The target is the POTRA domain of cell division protein DivIB from Pediococcus pentosaceus.

Target sequence: SRVQKFSVSGNKRVSTAKILKNVSIKKNDVILTSIFKEGKFENNLLKKNTDIKDATVSISWSGKVKIKVKEN

Starting antibody Fv, with heavy (HC) and light (LC) chains each numbered sequentially: VH: QVQLVQSGAEVKKPGASVKVSCKASGYTFSEYNINWMRQAPGQGLEWMGWIYPRRGETTYADKFQGRVTFTLDTSISTAYMELSRLRSDDTAVYYCARIDDSIGAFAYWGQGTLVTVSS VL: DVVMTQSPLSLPVTLGQPASISCRSSQSLQYSYGYLFRHWYLQKPGQSPQLLIYLVSNRASGVPDRFSGSGSGTDFTLKISRVEAEDVGVYYCMQQVEERYTFGQGTKLEIK

This is the structural model for those sequences.
């Protein structure tokens, strides 16, 4: 199974495109190697976007990646 | 180099509380849940729950809901498990553990903390 | 509530002979990939548990190839092709469902 699609929510000022660029998960990444690294992906997003206060990254076996952010 | 080092053995009376620490090193503390397990003498392992240091989120196993509290001191990369209203059947070795993110299983365990509850 | 049932709970074995431990989850498949989150641990006397088999059939680093895991659905098996003295201890299966974990009761392996 591989990453197939993304959904992004909670962003009002930070663009969805910028969040997707900075999360460090790519389409076709192997799910097994990514599904346990949600905390690392959250940290990557926070380090690269000072306008984001908190981030939640959820990866499902179906290949859906959900990204929820809380802005400053 | 991932290490989890726990606090020392404790002896408690029924009705008291105990707080066990688990100091993490060798990785970014905020990125991984700290899981807690216990093992009563001659008994099997029981999962008690986890805490996620980035947000302080907790999940408790049903058996322990209402008696266990997980807390953190992120400045020293340490997780705590506090169990209240102790009973003699809470006598056990308590472990903290973390997953290995390439395999998804508990690869890193603390050395265990014996808690003895006796009247 | 998920219950993991191990069999046998006590396993006396002659050195060099095979051993087999089974584990059954009370929870049937709610998702097609759920059976993948099945692991085996060995707790040697006086030690913390150590990972033996992860994701049904994968050996952890340093685990000899005489250990193998298999299974599907609710049933999982650990096999030791030839038991050695160092294999003494308690074996636990573990299941993960939605970031919750359940251990089996344990199987104490002893040399006859």
């Amino acid at each position: 199974s591989r990453v197939q699609k993304f959904s992004v929510s909670g962003n009002k000022r930070v663009s969805t495109a910028k969040i997707l660029k900075n999360v460090s998960i790519k389409k076709n990444d192997v799910i097994l190697t990514s599904i346990f690294k949600e905390g690392k992906f959250e940290n990557n997003l926070l380090k690269k976007n000072t306008d984001i206060k908190d981030a939640t990254v959820s990866i499902s076996w179906s290949g859906k990646v959900k990204i929820k952010v809380k802005e400053n | 180099q991932v290490q989890l080092v726990q606090s020392g053995a404790e002896v408690k009376k029924p009705g008291a509380s105990v707080k066990v620490s688990c100091k993490a090193s060798g990785y970014t503390f905020s990125e991984y849940n700290i899981n807690w397990m216990r093992q009563a003498p001659g008994q099997g392992l029981e999962w008690m729950g986890w805490i996620y240091p980035r947000r302080g989120e907790t999940t408790y196993a049903d058996k322990f809901q209402g008696r266990v509290t997980f807390t953190l001191d992120t400045s020293i990369s340490t997780a705590y498990m506090e169990l209240s209203r102790l009973r003699s059947d809470d006598t056990a070795v308590y472990y903290c553990a973390r997953i290995d993110d390439s395999i998804g299983a508990f690869a890193y365990w603390g050395q265990g903390t014996l808690v003895t509850v006796s009247s | 509530d998920v219950v993991m049932t191990q069999s046998p709970l006590s396993l006396p074995v002659t050195l060099g002979q095979p051993a087999s431990i089974s584990c059954r989850s009370s929870q049937s498949l709610q998702y097609s990939y759920g059976y993948l989150f099945r692991h085996w641990y060995l707790q040697k006397p006086g030690q913390s548990p150590q990972l033996l088999i992860y994701l049904v059939s994968n050996r952890a680093s340093g685990v000899p190839d005489r250990f193998s895991g298999s299974g599907s659905g609710t049933d999982f098996t650990l096999k030791i092709s030839r038991v050695e003295a160092e294999d003494v201890g308690v074996y636990y299966c573990m299941q993960q469902v939605e970031e919750r974990y359940t251990f089996g009761q344990g199987t104490k392996l002893e040399i006859k």

All structures and outcomes below are computed predictions, not laboratory measurements.

The first mutant carries HC S102T in CDR-H3, and predicted affinity rises. The serine has no stable contact with the target, whereas the threonine grazes target K37. Next door, HC D101 gains a backbone hydrogen bond to K37, although HC R55 loses its salt bridge with target D54. The β-branched threonine may steady the loop in a shape that suits its neighbor. This mutant becomes the template, the best design so far, on which the next swap is made.

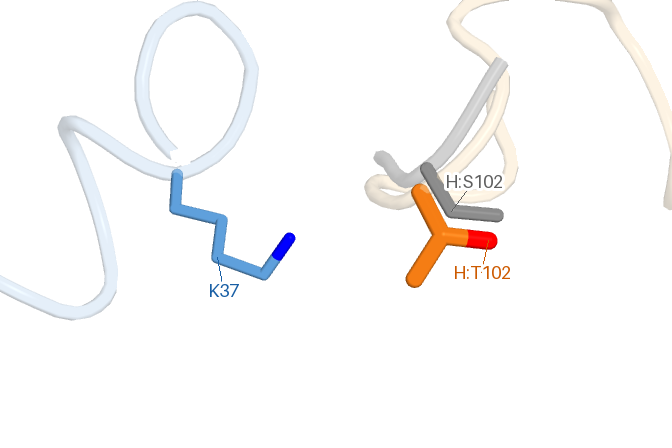
HC S102T beside target K37, with the old side chain in gray, the new one in orange and the target in blue. Throughout, dashed lines are the polar contacts of just the one model drawn; some don't hold up in repeat predictions, and the text doesn't count them.

LC R38L, in CDR-L1, is predicted to be beneficial. Neither arginine nor leucine contacts the target consistently, but nearby LC Y35 now packs against target L32 and W61. The effect therefore seems indirect: replacing a long, charged side chain may let the loop settle against this hydrophobic patch. The swap joins the template.

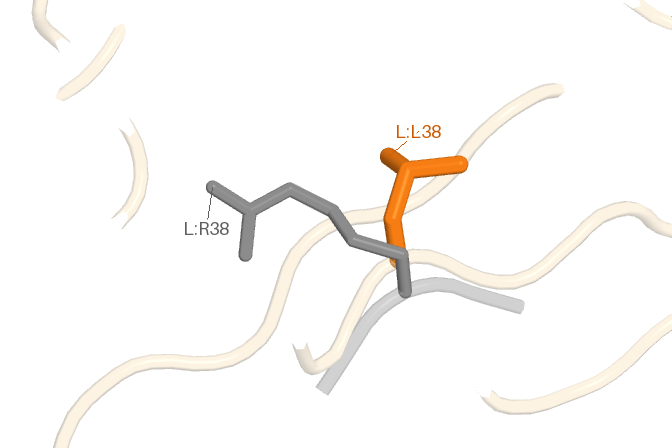
LC R38L, with no target residue near enough to be shown.

With HC I103N in CDR-H3, the modelled interface improves. Both isoleucine and asparagine only brush target F36. Elsewhere, LC F37 gains packing against target L32, while HC Y52 stops packing against target E42 and HC R55 against target D54. These mixed changes do not clearly explain the gain, which may reflect the conformation of the loop. The asparagine is carried forward.

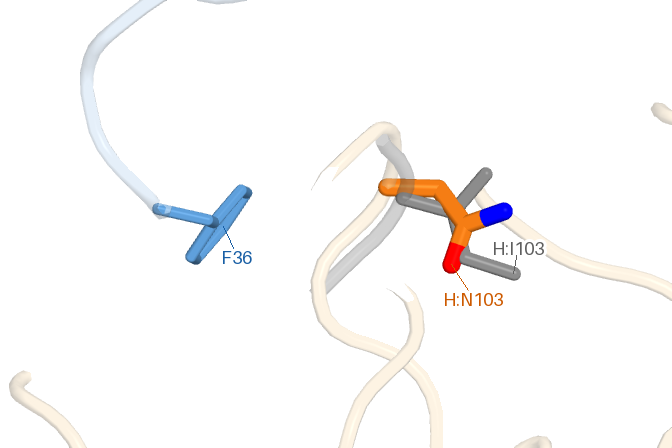
HC I103N next to target F36.

The mutant with LC L36I in CDR-L1 is predicted to bind better. Neither isomer engages the target steadily, and the only contact change is that LC S32 no longer rests against target W61, so the contacts do not account for the result. Because the position lies between LC Y35 and F37, its branching might influence how those rings are presented. The template takes on this swap.

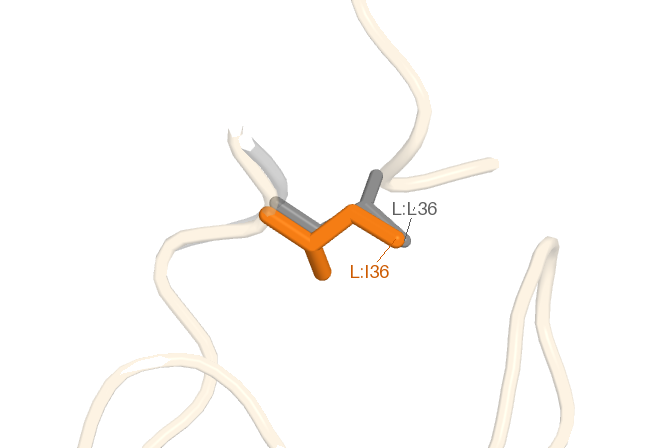
LC L36I, which has no target residue close enough to draw.

HC Y52F, in CDR-H2, is predicted to diminish binding. The tyrosine hydrogen-bonds to E42 on a target helix; phenylalanine lacks the hydroxyl and lies against target G39 instead. HC E31 also loses its packing against target N43, and the hydrogen bonds from HC R54 to N43 and from HC R55 to the target A55 backbone disappear. The hydroxyl appears to help align a wider polar network, and the template keeps its tyrosine.

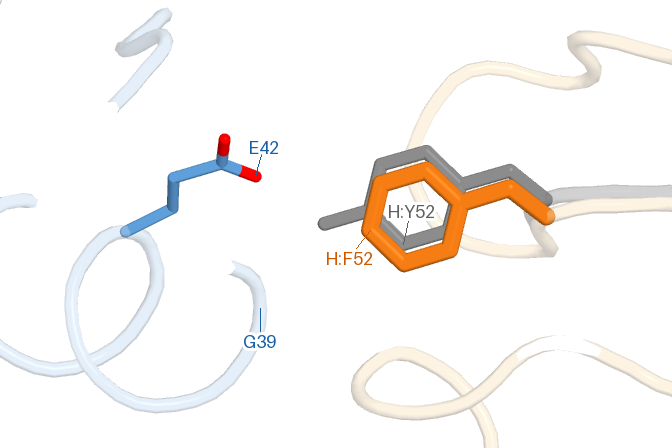
HC Y52F with target G39 and E42.

When HC N103L is introduced into CDR-H3, predicted affinity falls sharply. Leucine gives up the asparagine's light touch on target F36, and HC D101 loses both its backbone hydrogen bond and the salt bridge it makes with target K37 in the template. Since isoleucine also fares worse than asparagine, an aliphatic side chain here may be less able to support the loop shape that positions HC D101. The swap is dropped.

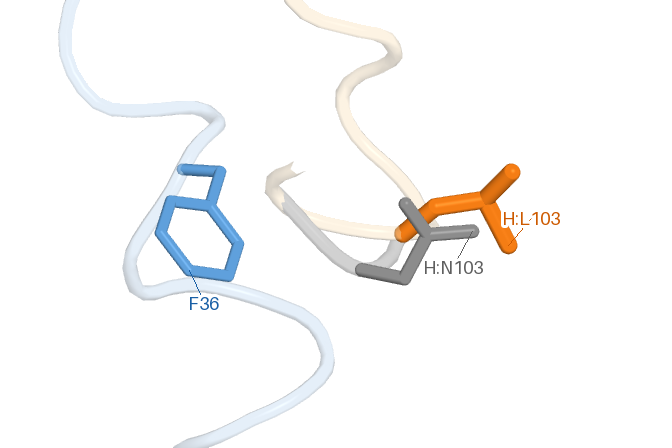
HC N103L near target F36.

The CDR-H1 swap HC Y32W is predicted to be deleterious. Tyrosine both packs against target K40 and hydrogen-bonds to it. Tryptophan keeps the packing and reaches target F36, but forfeits the hydrogen bond. Meanwhile, HC D101 loses its packing against F36, along with its backbone hydrogen bond and salt bridge to target K37. The larger ring may crowd CDR-H3 away from this target loop. The template is unchanged.

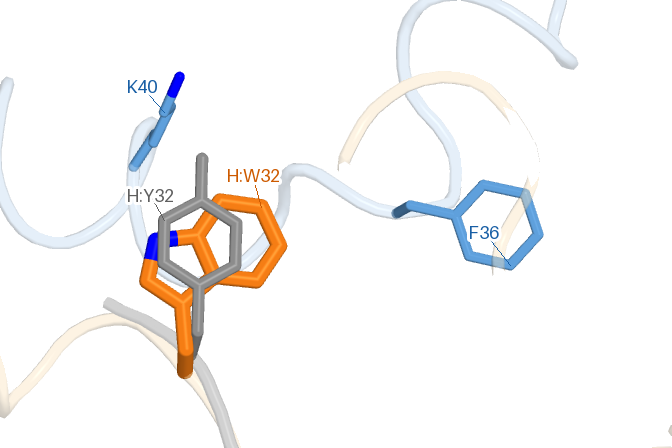
HC Y32W alongside target F36 and K40.

Shortening the adjacent CDR-H1 residue with HC E31D gives a mutant that is predicted to bind worse. Glutamate lies along target G39, K40 and N43 and hydrogen-bonds to N43, whereas aspartate retains only the packing against G39 and N43. HC R54 also loses its hydrogen bond to target N43 and its contact with target L46, and HC D101 its salt bridge with target K37. With the charge preserved, reach is the likely issue. Glutamate stays.

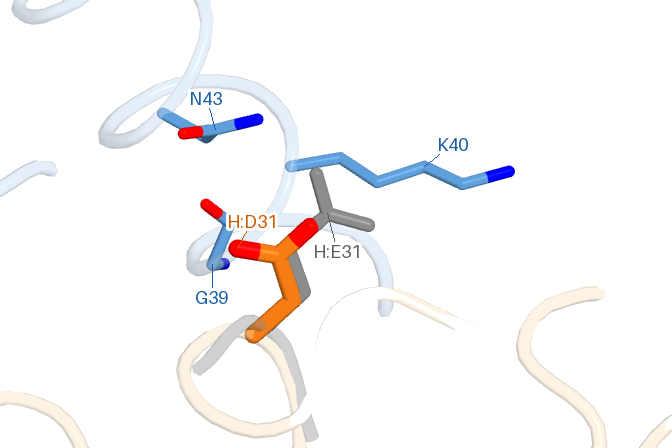
HC E31D with target G39, K40 and N43.

With HC R55S in CDR-H2, the modelled interface deteriorates markedly. Arginine spans two elements of the target, forming a salt bridge with helix residue E42 while hydrogen-bonding to the A55 backbone and to T56 on a strand, where it also packs. Serine sustains none of these contacts, and the hydrogen bond between HC R54 and target N43 goes too. A short, neutral side chain presumably can neither cross the gap nor complement the acidic surface. The template retains arginine.

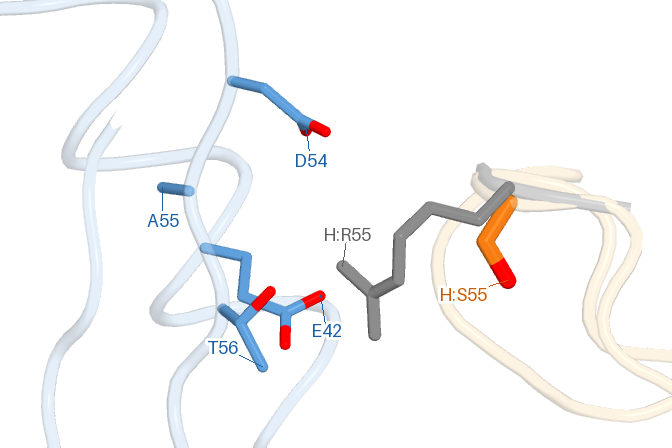
HC R55S with target E42, D54, A55 and T56.

HC T102W, in CDR-H3, is predicted to be strongly deleterious. In the template, threonine sits in glancing contact with target L32, F36 and K37. The tryptophan mutant cannot be placed reliably on the target, so its contacts cannot be interpreted. A site that accepts serine and prefers threonine may simply lack room for an indole ring. The swap is not adopted.

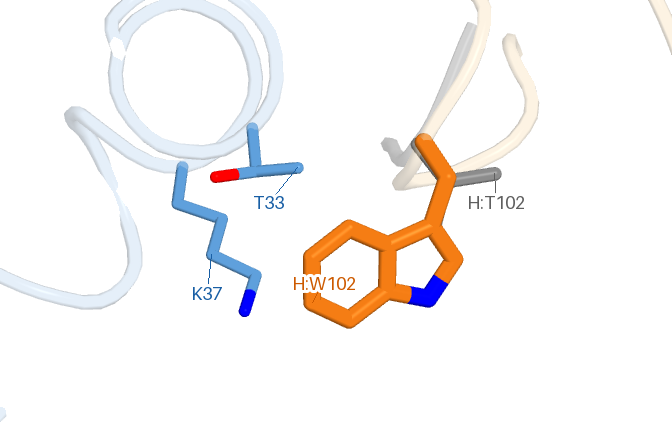
HC T102W near target T33 and K37.

Predicted affinity falls with LC Y35S in CDR-L1. The tyrosine ring packs against target L32 and W61, both of which serine only skims. Other contacts are unaffected, which points to lost coverage of the hydrophobic patch as the cause. Tyrosine remains in the template.

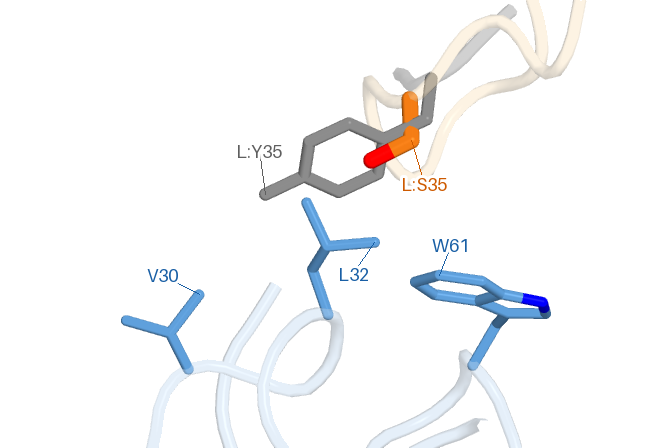
LC Y35S with target V30, L32 and W61.

The mutant bearing LC F37H, in the same loop, is predicted to bind far worse. Phenylalanine nestles against target L32, F36 and W61, whereas with histidine the arrangement of the complex becomes too uncertain to assign contacts. Although histidine is also aromatic, its smaller, polar ring is probably a poor match for these nonpolar neighbors. Phenylalanine is kept.

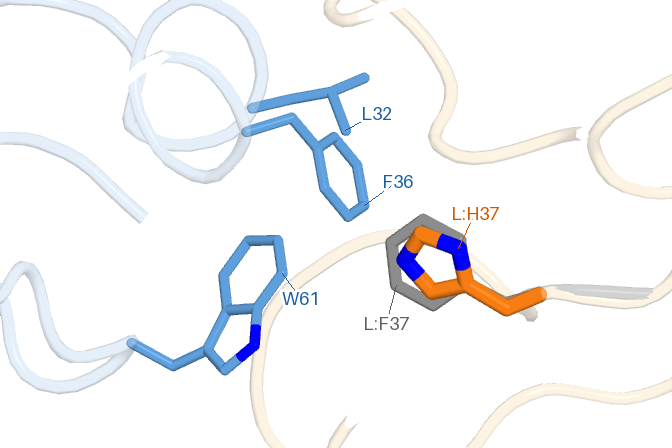
LC F37H laid onto the template's pose, with target L32, F36 and W61.

HC R55T, in CDR-H2, is predicted to diminish binding greatly. Like serine, threonine makes no lasting contact, so the arginine's links to target E42, A55 and T56 are lost. HC R54 gains a salt bridge with target D54 and a hydrogen bond to the A55 backbone, but gives up its hydrogen bonds to the target G39 backbone and N43, as well as its packing against N43. A single arginine apparently cannot do the work of the pair. The template stands.

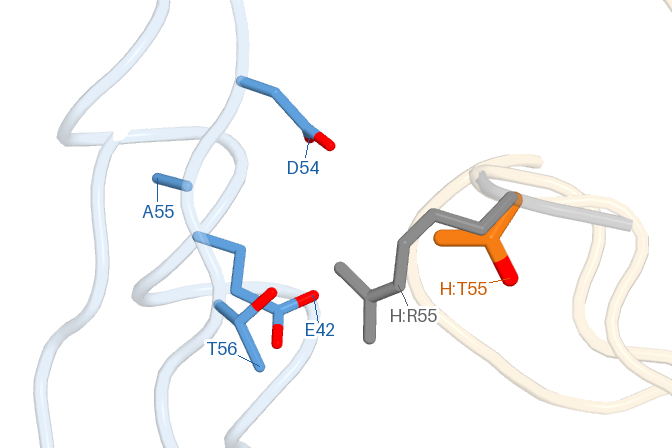
HC R55T beside target E42, D54, A55 and T56.

Removing a CDR-H3 side chain with HC N103G makes predicted affinity fall steeply. Glycine brushes target F36 much as asparagine does, yet HC D101 loses its packing against F36 and its backbone hydrogen bond and salt bridge to target K37. Glycine may leave the loop too flexible. Together with the isoleucine and leucine results, this suggests a structural role for asparagine, which is retained.

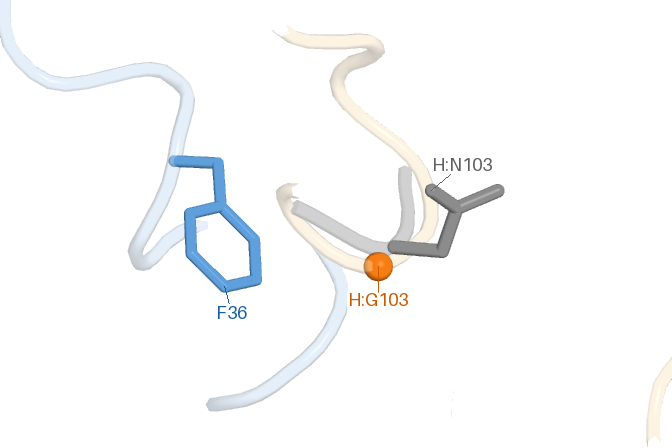
HC N103G next to target F36.

With HC D101W, also in CDR-H3, the modelled interface deteriorates severely. Aspartate packs against target F36 and K37, makes a backbone hydrogen bond to K37 and forms salt bridges with K37 and K40. Tryptophan preserves only the packing against K37. Its extra surface seems to be no substitute for a negative charge beside these lysines, and the swap is set aside.

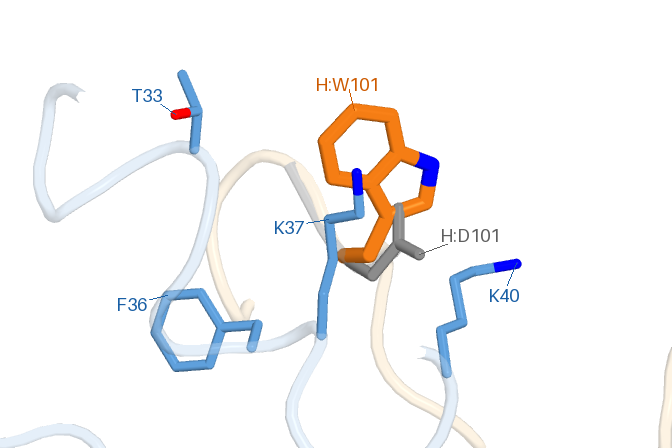
HC D101W with target T33, F36, K37 and K40.

The best design overall combines HC S102T and I103N with LC L36I and R38L. It is predicted to bind far better than the starting Fv, and its interface is modelled with confidence.

Final sequence: VH: QVQLVQSGAEVKKPGASVKVSCKASGYTFSEYNINWMRQAPGQGLEWMGWIYPRRGETTYADKFQGRVTFTLDTSISTAYMELSRLRSDDTAVYYCARIDDTNGAFAYWGQGTLVTVSS VL: DVVMTQSPLSLPVTLGQPASISCRSSQSLQYSYGYIFLHWYLQKPGQSPQLLIYLVSNRASGVPDRFSGSGSGTDFTLKISRVEAEDVGVYYCMQQVEERYTFGQGTKLEIK

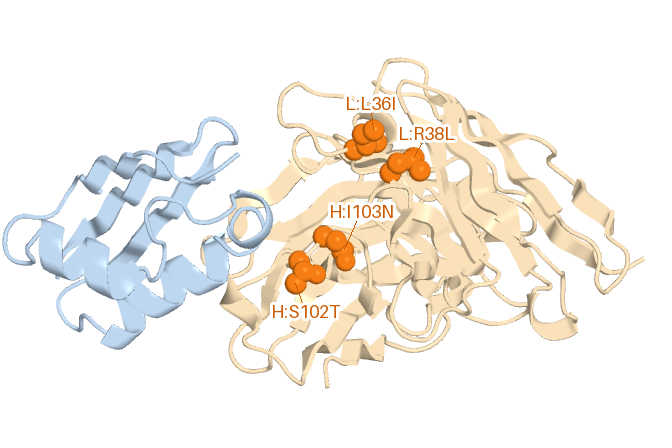
The whole final complex, with the target in pale blue, the binder in pale orange and the side chains that differ from the start as orange spheres.

Against this target, the predictions favor long or hydrogen-bonding side chains along the helix that bears K40, E42 and N43 and the adjoining strand. Arginines at HC 54 and 55 pair with target E42, the first lying along the helix and the second reaching target A55 and T56. Glutamate at HC 31 reaches target N43, and tyrosines at HC 32 and 52 hydrogen-bond to target K40 and E42, respectively. Target K37 and K40 call for an acidic partner, supplied by aspartate at HC 101. The hydrophobic patch of target L32, F36 and W61 suits the aromatic rings of LC Y33, Y35 and F37, together with HC I99.

The predictions also favor threonine at HC 102, asparagine at HC 103, isoleucine at LC 36 and leucine at LC 38, which have little or no target contact and probably shape the loops. They disfavor shortening HC E31 or R55, removing the hydroxyl of HC Y52, placing tryptophan at HC 32, 101 or 102, using an aliphatic residue or glycine at HC 103, and putting smaller, more polar side chains at LC 35 or 37.